The target was an ABC transporter domain-containing protein from Chloroflexi bacterium RBG_13_50_10.

Target sequence (possibly a single domain): MGLMERAKDQVRKFSGGMKRRLSIAMALVSDPQVLFLDEPTLGLDPQARRAIWEHIAGLKGKKTILLTTHYMEEADSLSDRIGIIDEGRVVALGTSQELKKNLFGMRNMVVSTESLTAEVIADLHNKYSRVAVTKGQLKISHKDLDFKEIVNHLHSRGVTVYSAALEQPTLEDVFIQITGKKLRD

Starting nanobody, numbered sequentially like the target: QVQLVESGGGSVQAGGSLRLSCAASGSSSIINIMGWYRQAPGKQRELVAAINNLGGTEYADFVKGRFTISRDNAKNTVYLQMNSLKPEDTAVYYCKAIDLRGGVGVGGIQYWGQGTQVTVSS

This is the structural model for those sequences.
């Protein structure tokens, strides 16, 4: 088995991220003024997706880029202006900051938990503007969140907290606000 | 197409309380933002409080904890509980609704009620 055959085997095992970067590079060969990127990171793992993001970010300011994505973090990370489409219609258009303005300064606290009971969840719903629970994770959205107060409250109720973080509002929050729908994967 | 109907205005003595209600009709979905503005004679209309469909709230500085905004998303109804009322709170109070889905850009489609008079006597 020669080195050439090993090289061919390596090419056959290209990750989706490498194939995607090659596709973007091929589209740039003609030096276009406008570049269309349709779901440029679809199906990629997080590391490959961020590598594509860095490549696209390097093109900003040099090209006009129209990018589509269903990953709200991707839109937020890469875009100067964002259009939100729902049911075939543009329902919002603006910068990330403009779109987030209508969240009224709500912030998110994401908590990795165990022993979360229905009673505690109900108490949280009564105290905070929005509470979302998935397996092992609690997301609390409220204006003027107090990290220490929330952690202490959870501890006093017997909830095991593995980690907690304050996060800025996301475009996912904007999408939910505008449409009333949960995001699709 | 959205119509707003205010209720609960009236006259009250200083230190008293009133509860305003505003029901939105003509929408098939939850209204994204609802709120209250007020306009005293000779003054410009000013924000009192706003609430979004996620429960986030904003209050004007002059509210200082005296007023509480709330909403019932199922009824598309917003409420303003006004406590510790002062004569300077005398104004016409207008309900505002914003349908973010219907607009181009960030402002959405805005709807206004006809207003309800609040009068606070000393």
């Amino acid at each position: 088995m020669g080195l050439m055959e090993r090289a061919k085997d390596q090419v056959r095992k290209f990750s989706g991220g490498m194939k995607r970067r090659l596709s973007i590079a091929m589209a740039l060969v003609s030096d276009p003024q406008v570049l269309f990127l349709d779901e440029p990171t679809l199906g990629l793992d997080p590391q490959a997706r961020r590598a594509i993001w860095e490549h696209i970010a390097g093109l900003k300011g040099k090209k006009t880029i129209l990018l589509t994505t269903h990953y709200m973090e991707e839109a937020d990370s890469l875009s100067d202006r964002i259009g939100i489409i729902d049911e075939g219609r543009v329902v919002a258009l603006g910068t990330s900051q403009e779109l987030k303005k209508n969240l009224f300064g709500m912030r998110n606290m994401v908590v990795s938990t165990e022993s979360l009971t229905a009673e505690v969840i109900a108490d949280l719903h009564n105290k905070y503007s929005r509470v979302a629970v998935t397996k092992g994770q609690l997301k609390i959205s409220h204006k003027d969140l107090d990290f220490k107060e929330i952690v202490n409250h959870l501890h006093s109720r017997g909830v095991t907290v593995y980690s907690a973080a304050l996060e800025q509002p996301t475009l996912e929050d904007v999408f939910i606000q505008i449409t009333g729908k949960k995001l699709r994967d | 197409q959205v119509q707003l109907v205010e209720s609960g205005g009236g006259s009250v003595q200083a230190g008293g309380s009133l509860r305003l209600s505003c029901a939105a009709s003509g929408s098939s979905s939850i209204i994204n933002i609802m709120g209250w503005y007020r306009q005293a004679p000779g003054k410009q209309r000013e924000l009192v409080a706003a609430i979004n469909n996620l429960g986030g709230t904003e209050y004007a500085d002059f509210v200082k904890g005296r007023f509480t905004i709330s909403r019932d998303n199922a009824k598309n109804t917003v409420y303003l509980q006004m406590n510790s009322l002062k004569p300077e709170d005398t104004a016409v109070y207008y309900c505002k609704a914003i349908d973010l889905r219907g607009g181009v850009g960030v402002g959405g489609i805005q709807y206004w009620g006809q207003g309800t008079q609040v009068t606070v006597s000393s």

All structures and binding changes were computed predictions, not measurements.

## Step 1: L54F

Variant L54F gave a predicted affinity gain. In the binder's CDR2, Leu54 had rested against target Met106, Arg130 and Gln177. Phe54 kept these contacts and also reached Leu103 and Ile176, suggesting that the larger ring filled this partly hydrophobic site better. The variant became the template.

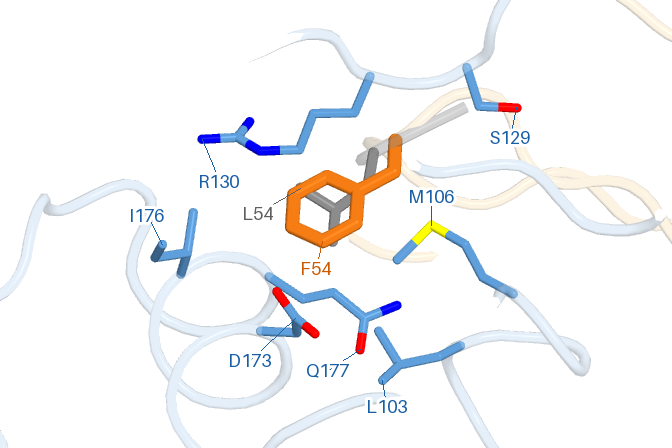
L54F, with the old side chain gray, the new one orange and target residues, including Leu103, Met106 and Ile176, blue. Only one of the repeated predictions is pictured each time, with dashes for its possible hydrogen bonds; the text goes by what most predictions agree on, which may be fewer bonds.

## Step 2: G56N, E58K

With G56N and E58K in CDR2, affinity was predicted to rise. Gly56 had only grazed the target. Asn56 hydrogen-bonded to target Ser129 and the backbones of Leu103 and Lys143, and lay against Met106 and Lys143. Lys58, like Glu58, leaned on target Phe104. The new hydrogen bonds offered a plausible explanation, but neither swap was tested alone. Both entered the template.

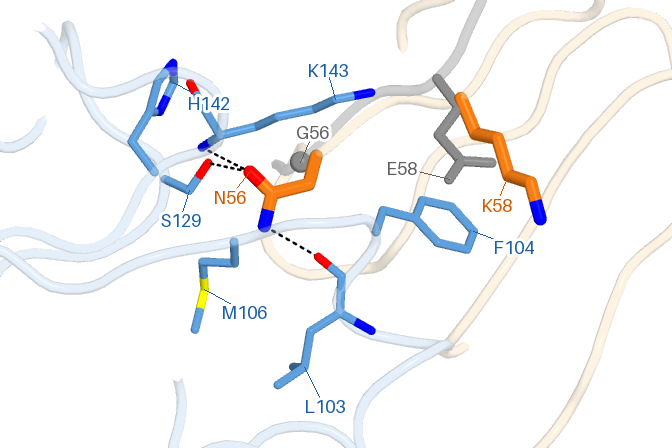
G56N and E58K with target Leu103, Phe104, Ser129 and Lys143.

## Step 3: F54L, N56G, D99N, L100F

Where F54L, N56G, D99N and L100F were made, predicted affinity fell steeply. Leu54 retained only target Gln177, and Gly56 lacked the asparagine's hydrogen bonds. In CDR3, position 99 still had no stable contact, while Phe100 met target Asn102 and Ile178 as leucine had. The thinner CDR2 interface probably contributed, and the template stood.

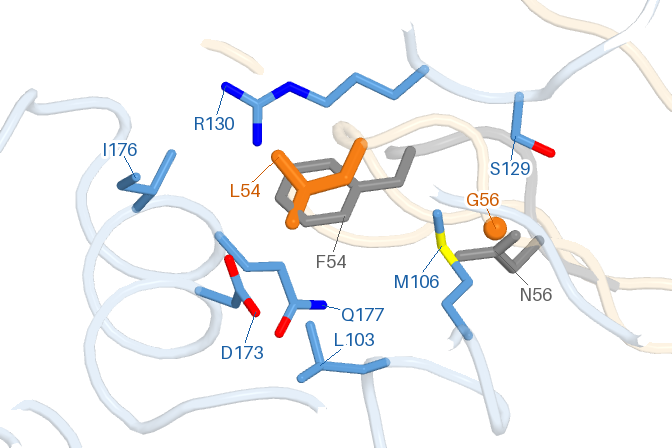
F54L and N56G with target Leu103, Met106, Ser129 and Gln177.

## Step 4: R101T

The computed binding change for R101T was a decrease. Arg101 in CDR3 had formed a salt bridge with target Glu87 and touched Ile178. Short, neutral threonine did neither, and the binder docked differently, suggesting that arginine's reach and charge helped position it. The swap was dropped.

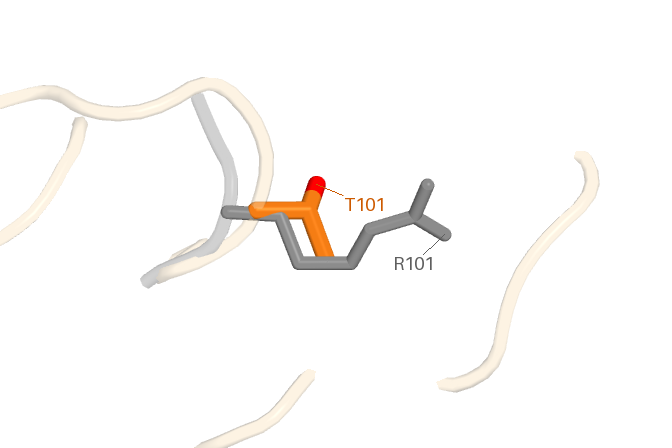
R101T, with the old binder overlaid on the new pose.

## Step 5: I30P, F54L, N56G, G105V

The variant with I30P, F54L, N56G and G105V showed a large predicted affinity loss and was discarded. The binder moved, placing Leu54 against target Leu22, with Gly56 grazing Met26 and Val105 grazing His55. Position 30 stayed unengaged. Removing Phe54 and Asn56 may have loosened the original placement, although the other swaps could have contributed.

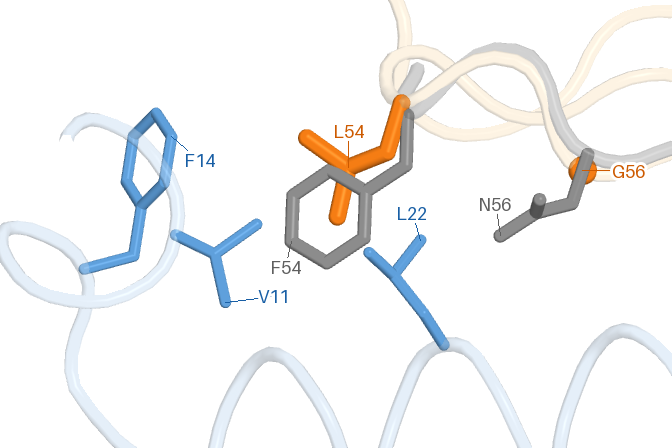
F54L and N56G near target Val11, Phe14 and Leu22, with the old binder overlaid on the new pose.

## Step 6: I31F

With I31F, affinity was expected to hold roughly steady. Neither side chain at this CDR1 position made lasting contact, and neighboring Asn32 lost its hydrogen bond to the target's Ile178 backbone. The template was unchanged.

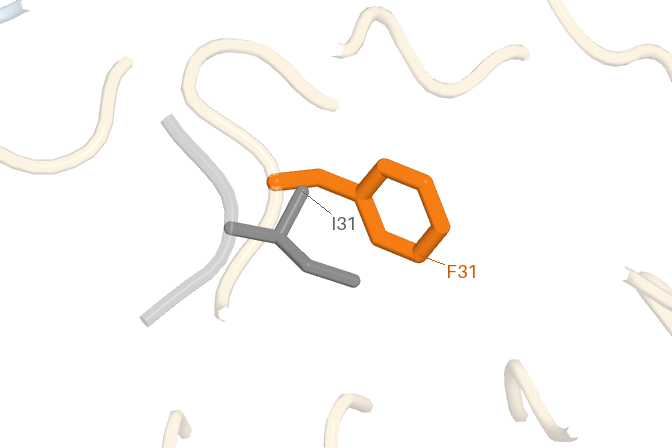
I31F, with no target residue close enough to draw.

## Step 7: N53Y, N56G, L100F, V106I

Where N53Y, N56G, L100F and V106I were combined, predicted affinity dropped sharply. No reliable placement emerged, so new contacts could not be assessed. The swaps removed both CDR2 asparagine side chains that had bonded to target Gln177, Leu103, Ser129 and Lys143, and altered CDR3 residues facing Asn102, Ile178 and Glu98. None was kept.

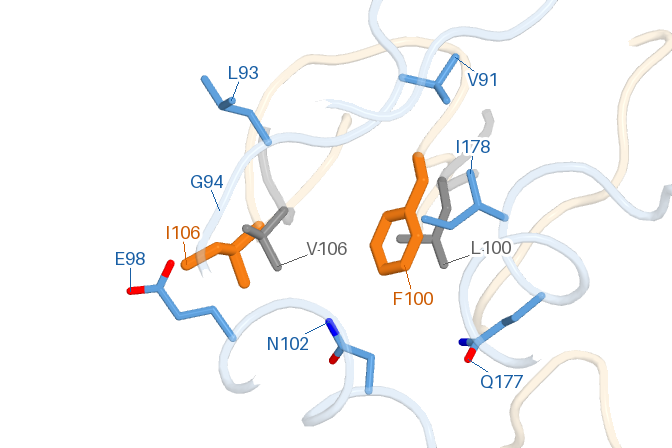
V106I and L100F with target Glu98, Asn102 and Ile178.

## Step 8: I31F, G108A

The modelled binding change for I31F with G108A was a large decrease, and the pair was set aside. The binder adopted another pose, yet neither position engaged the target before or after. Direct contacts did not explain the result.

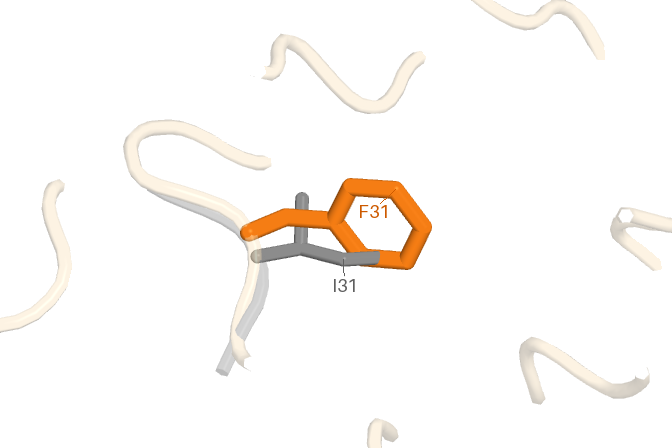
I31F, with the old binder overlaid on the new pose.

## Step 9: I31F, I98T

Pairing I31F with I98T gave approximate parity in predicted affinity. Neither position held a contact in either design, which may explain why a polar residue was tolerated at position 98 in CDR3. The template remained.

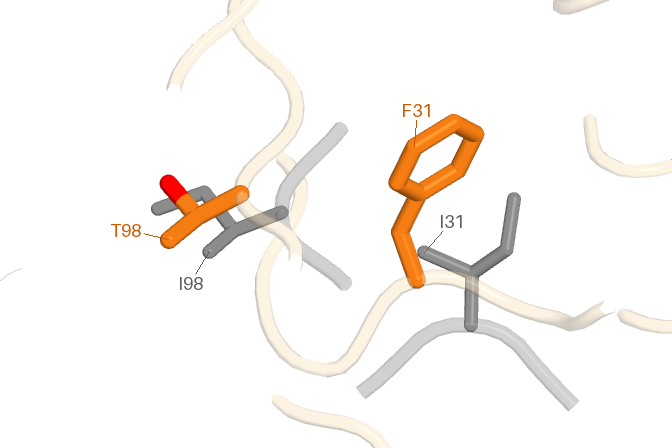
I31F and I98T, with no target residue within drawing range.

## Step 10: K58L

With K58L, affinity was predicted to fall markedly. Lys58 had lain against target Phe104, whereas Leu58 merely brushed Met26 and Val29 in a different pose. Glutamate had also contacted Phe104, so a long side chain with a polar tip may have suited this position better than a branched hydrophobic one. Lysine was retained.

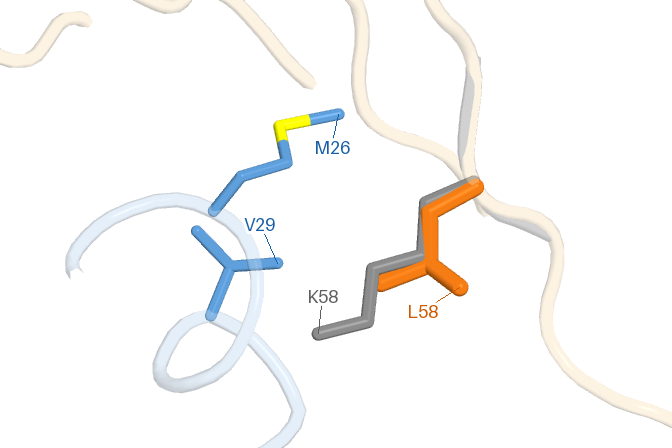
K58L near target Met26 and Val29, with the old binder overlaid on the new pose.

## Step 11: N53T, T57V, L100R, G102I

Where N53T, T57V, L100R and G102I were introduced, computed affinity declined steeply, and no dependable pose was found. In the template, Asn53 and the Thr57 backbone had hydrogen-bonded to target Gln177 and Lys143, respectively. Leu100 had contacted Asn102 and Ile178, and Gly102 had skimmed Arg89. The loss could not be assigned to one swap, and all were discarded.

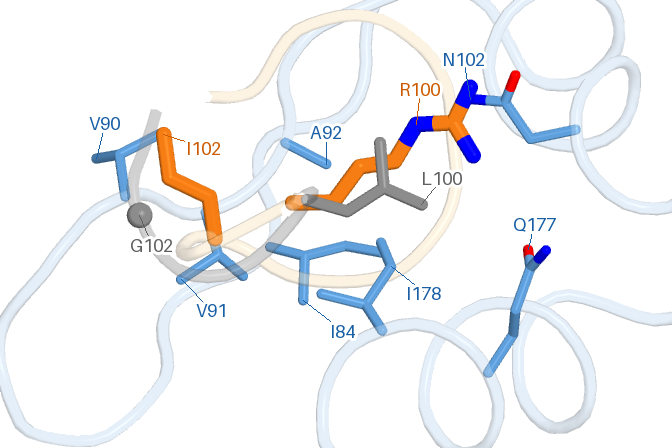
L100R and G102I near target Val91, Asn102 and Ile178, with the variant overlaid on the earlier pose.

## Step 12: D99N

The predicted binding change for D99N was negligible. Neither residue engaged the target, although the binder's Arg101 gained contact with target Val91. The charge at position 99 appeared dispensable, and the template stood.

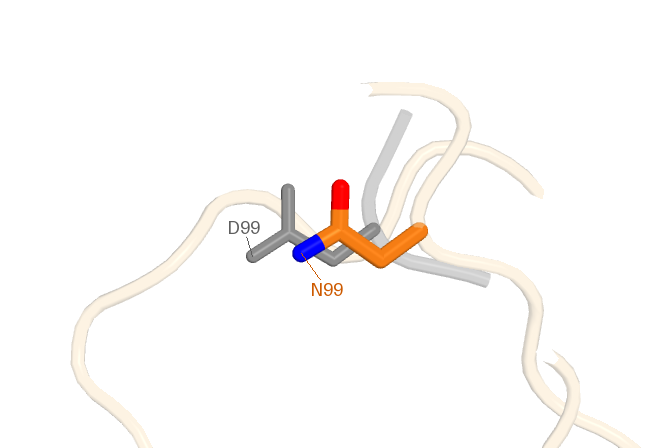
D99N, with no target residue near enough to show.

## Step 13: S29F, I31F, G108A, I109K

The variant with S29F, I31F, G108A and I109K gave a predicted affinity gain and became the template. Phe31 now lay against target Ile178, Thr179 and Gly180, while the other swapped positions made no stable contact. Asn53 gained another hydrogen bond to target Gln177, Arg101 bonded to the Ile178 backbone, and Leu100 shifted from Ile178 to Gln177. Asn32 lost its bonds to both target residues. Because I31F alone had been neutral, and unfavorable with G108A, the gain seemed to depend on the accompanying swaps.

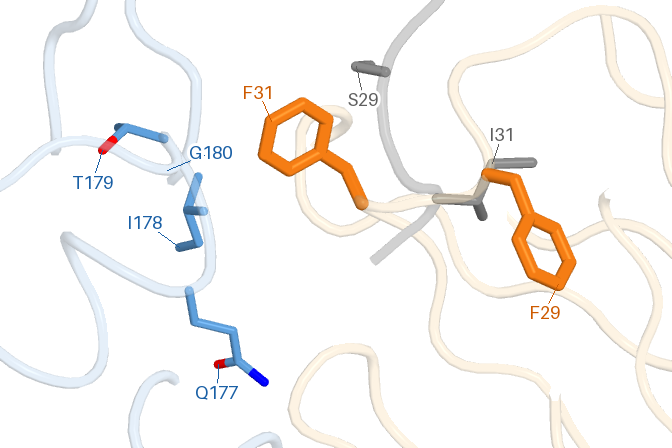
I31F and S29F with target Gln177, Ile178, Thr179 and Gly180.

## Step 14: N53Y, V104A

With N53Y and V104A, affinity was expected to drop substantially. Asn53's hydrogen bonds to target Gln177 vanished as the binder relocated, with Tyr53 meeting target Gln10. Val104 had skimmed target Leu93, whereas Ala104 met Glu54. Tyrosine may have been too bulky to replace the compact amide, but its effect was not isolated. Neither swap was kept.

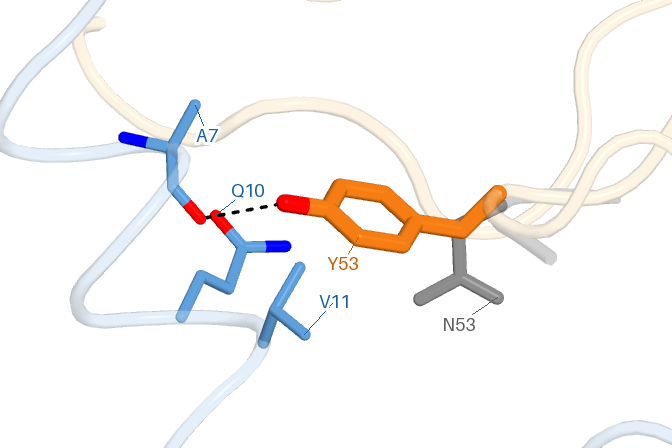
N53Y near target Ala7, Gln10 and Val11, with the old binder overlaid on the new pose.

## Step 15: L100S

Where L100S was made, predicted affinity fell sharply, leaving no trustworthy pose. Leu100 had sat against target Asn102 and Gln177, and small, polar serine probably could not supply that packing. Leucine stayed.

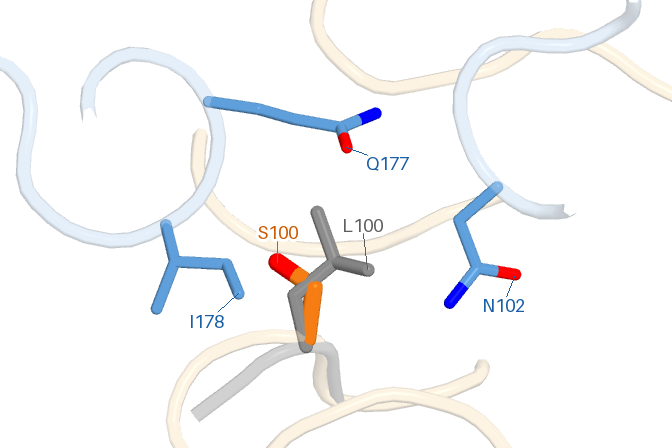
L100S near target Asn102, Gln177 and Ile178, with the variant overlaid on the earlier pose.

## Final design and target preferences

The best design came from step 13 and carried S29F, I31F, L54F, G56N, E58K, G108A and I109K. Its interface was confidently modelled, and its predicted affinity far exceeded that of the starting nanobody.

Final sequence: QVQLVESGGGSVQAGGSLRLSCAASGSSFIFNIMGWYRQAPGKQRELVAAINNFGNTKYADFVKGRFTISRDNAKNTVYLQMNSLKPEDTAVYYCKAIDLRGGVGVGAKQYWGQGTQVTVSS

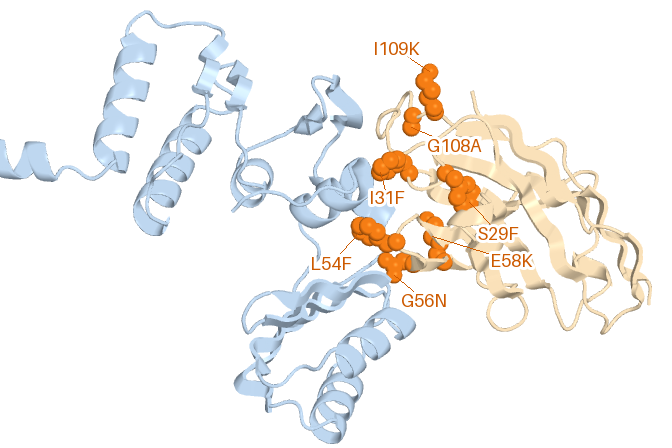
The final complex, with the target pale blue, the binder pale orange and the changed side chains as orange spheres.

The predictions favored an interface centered on CDR2. They supported an aromatic ring at position 54 against target Leu103, Met106 and Ile176, flanked by compact hydrogen-bonding amides at 53, for Gln177, and 56, for Ser129 and Lys143. Target Phe104 was covered by binder Ile33, Ala50, Asn52 and a long, polar-tipped residue at 58. In CDR3, the models favored leucine at 100 and a long, positive side chain at 101 beside target Asp86 and Glu87. Phe31 added packing only in the final combination.

The predictions argued against leucine at 58, serine at 100 and threonine at 101. Every variant that replaced Asn53 or Asn56 also fared far worse, although always alongside other swaps.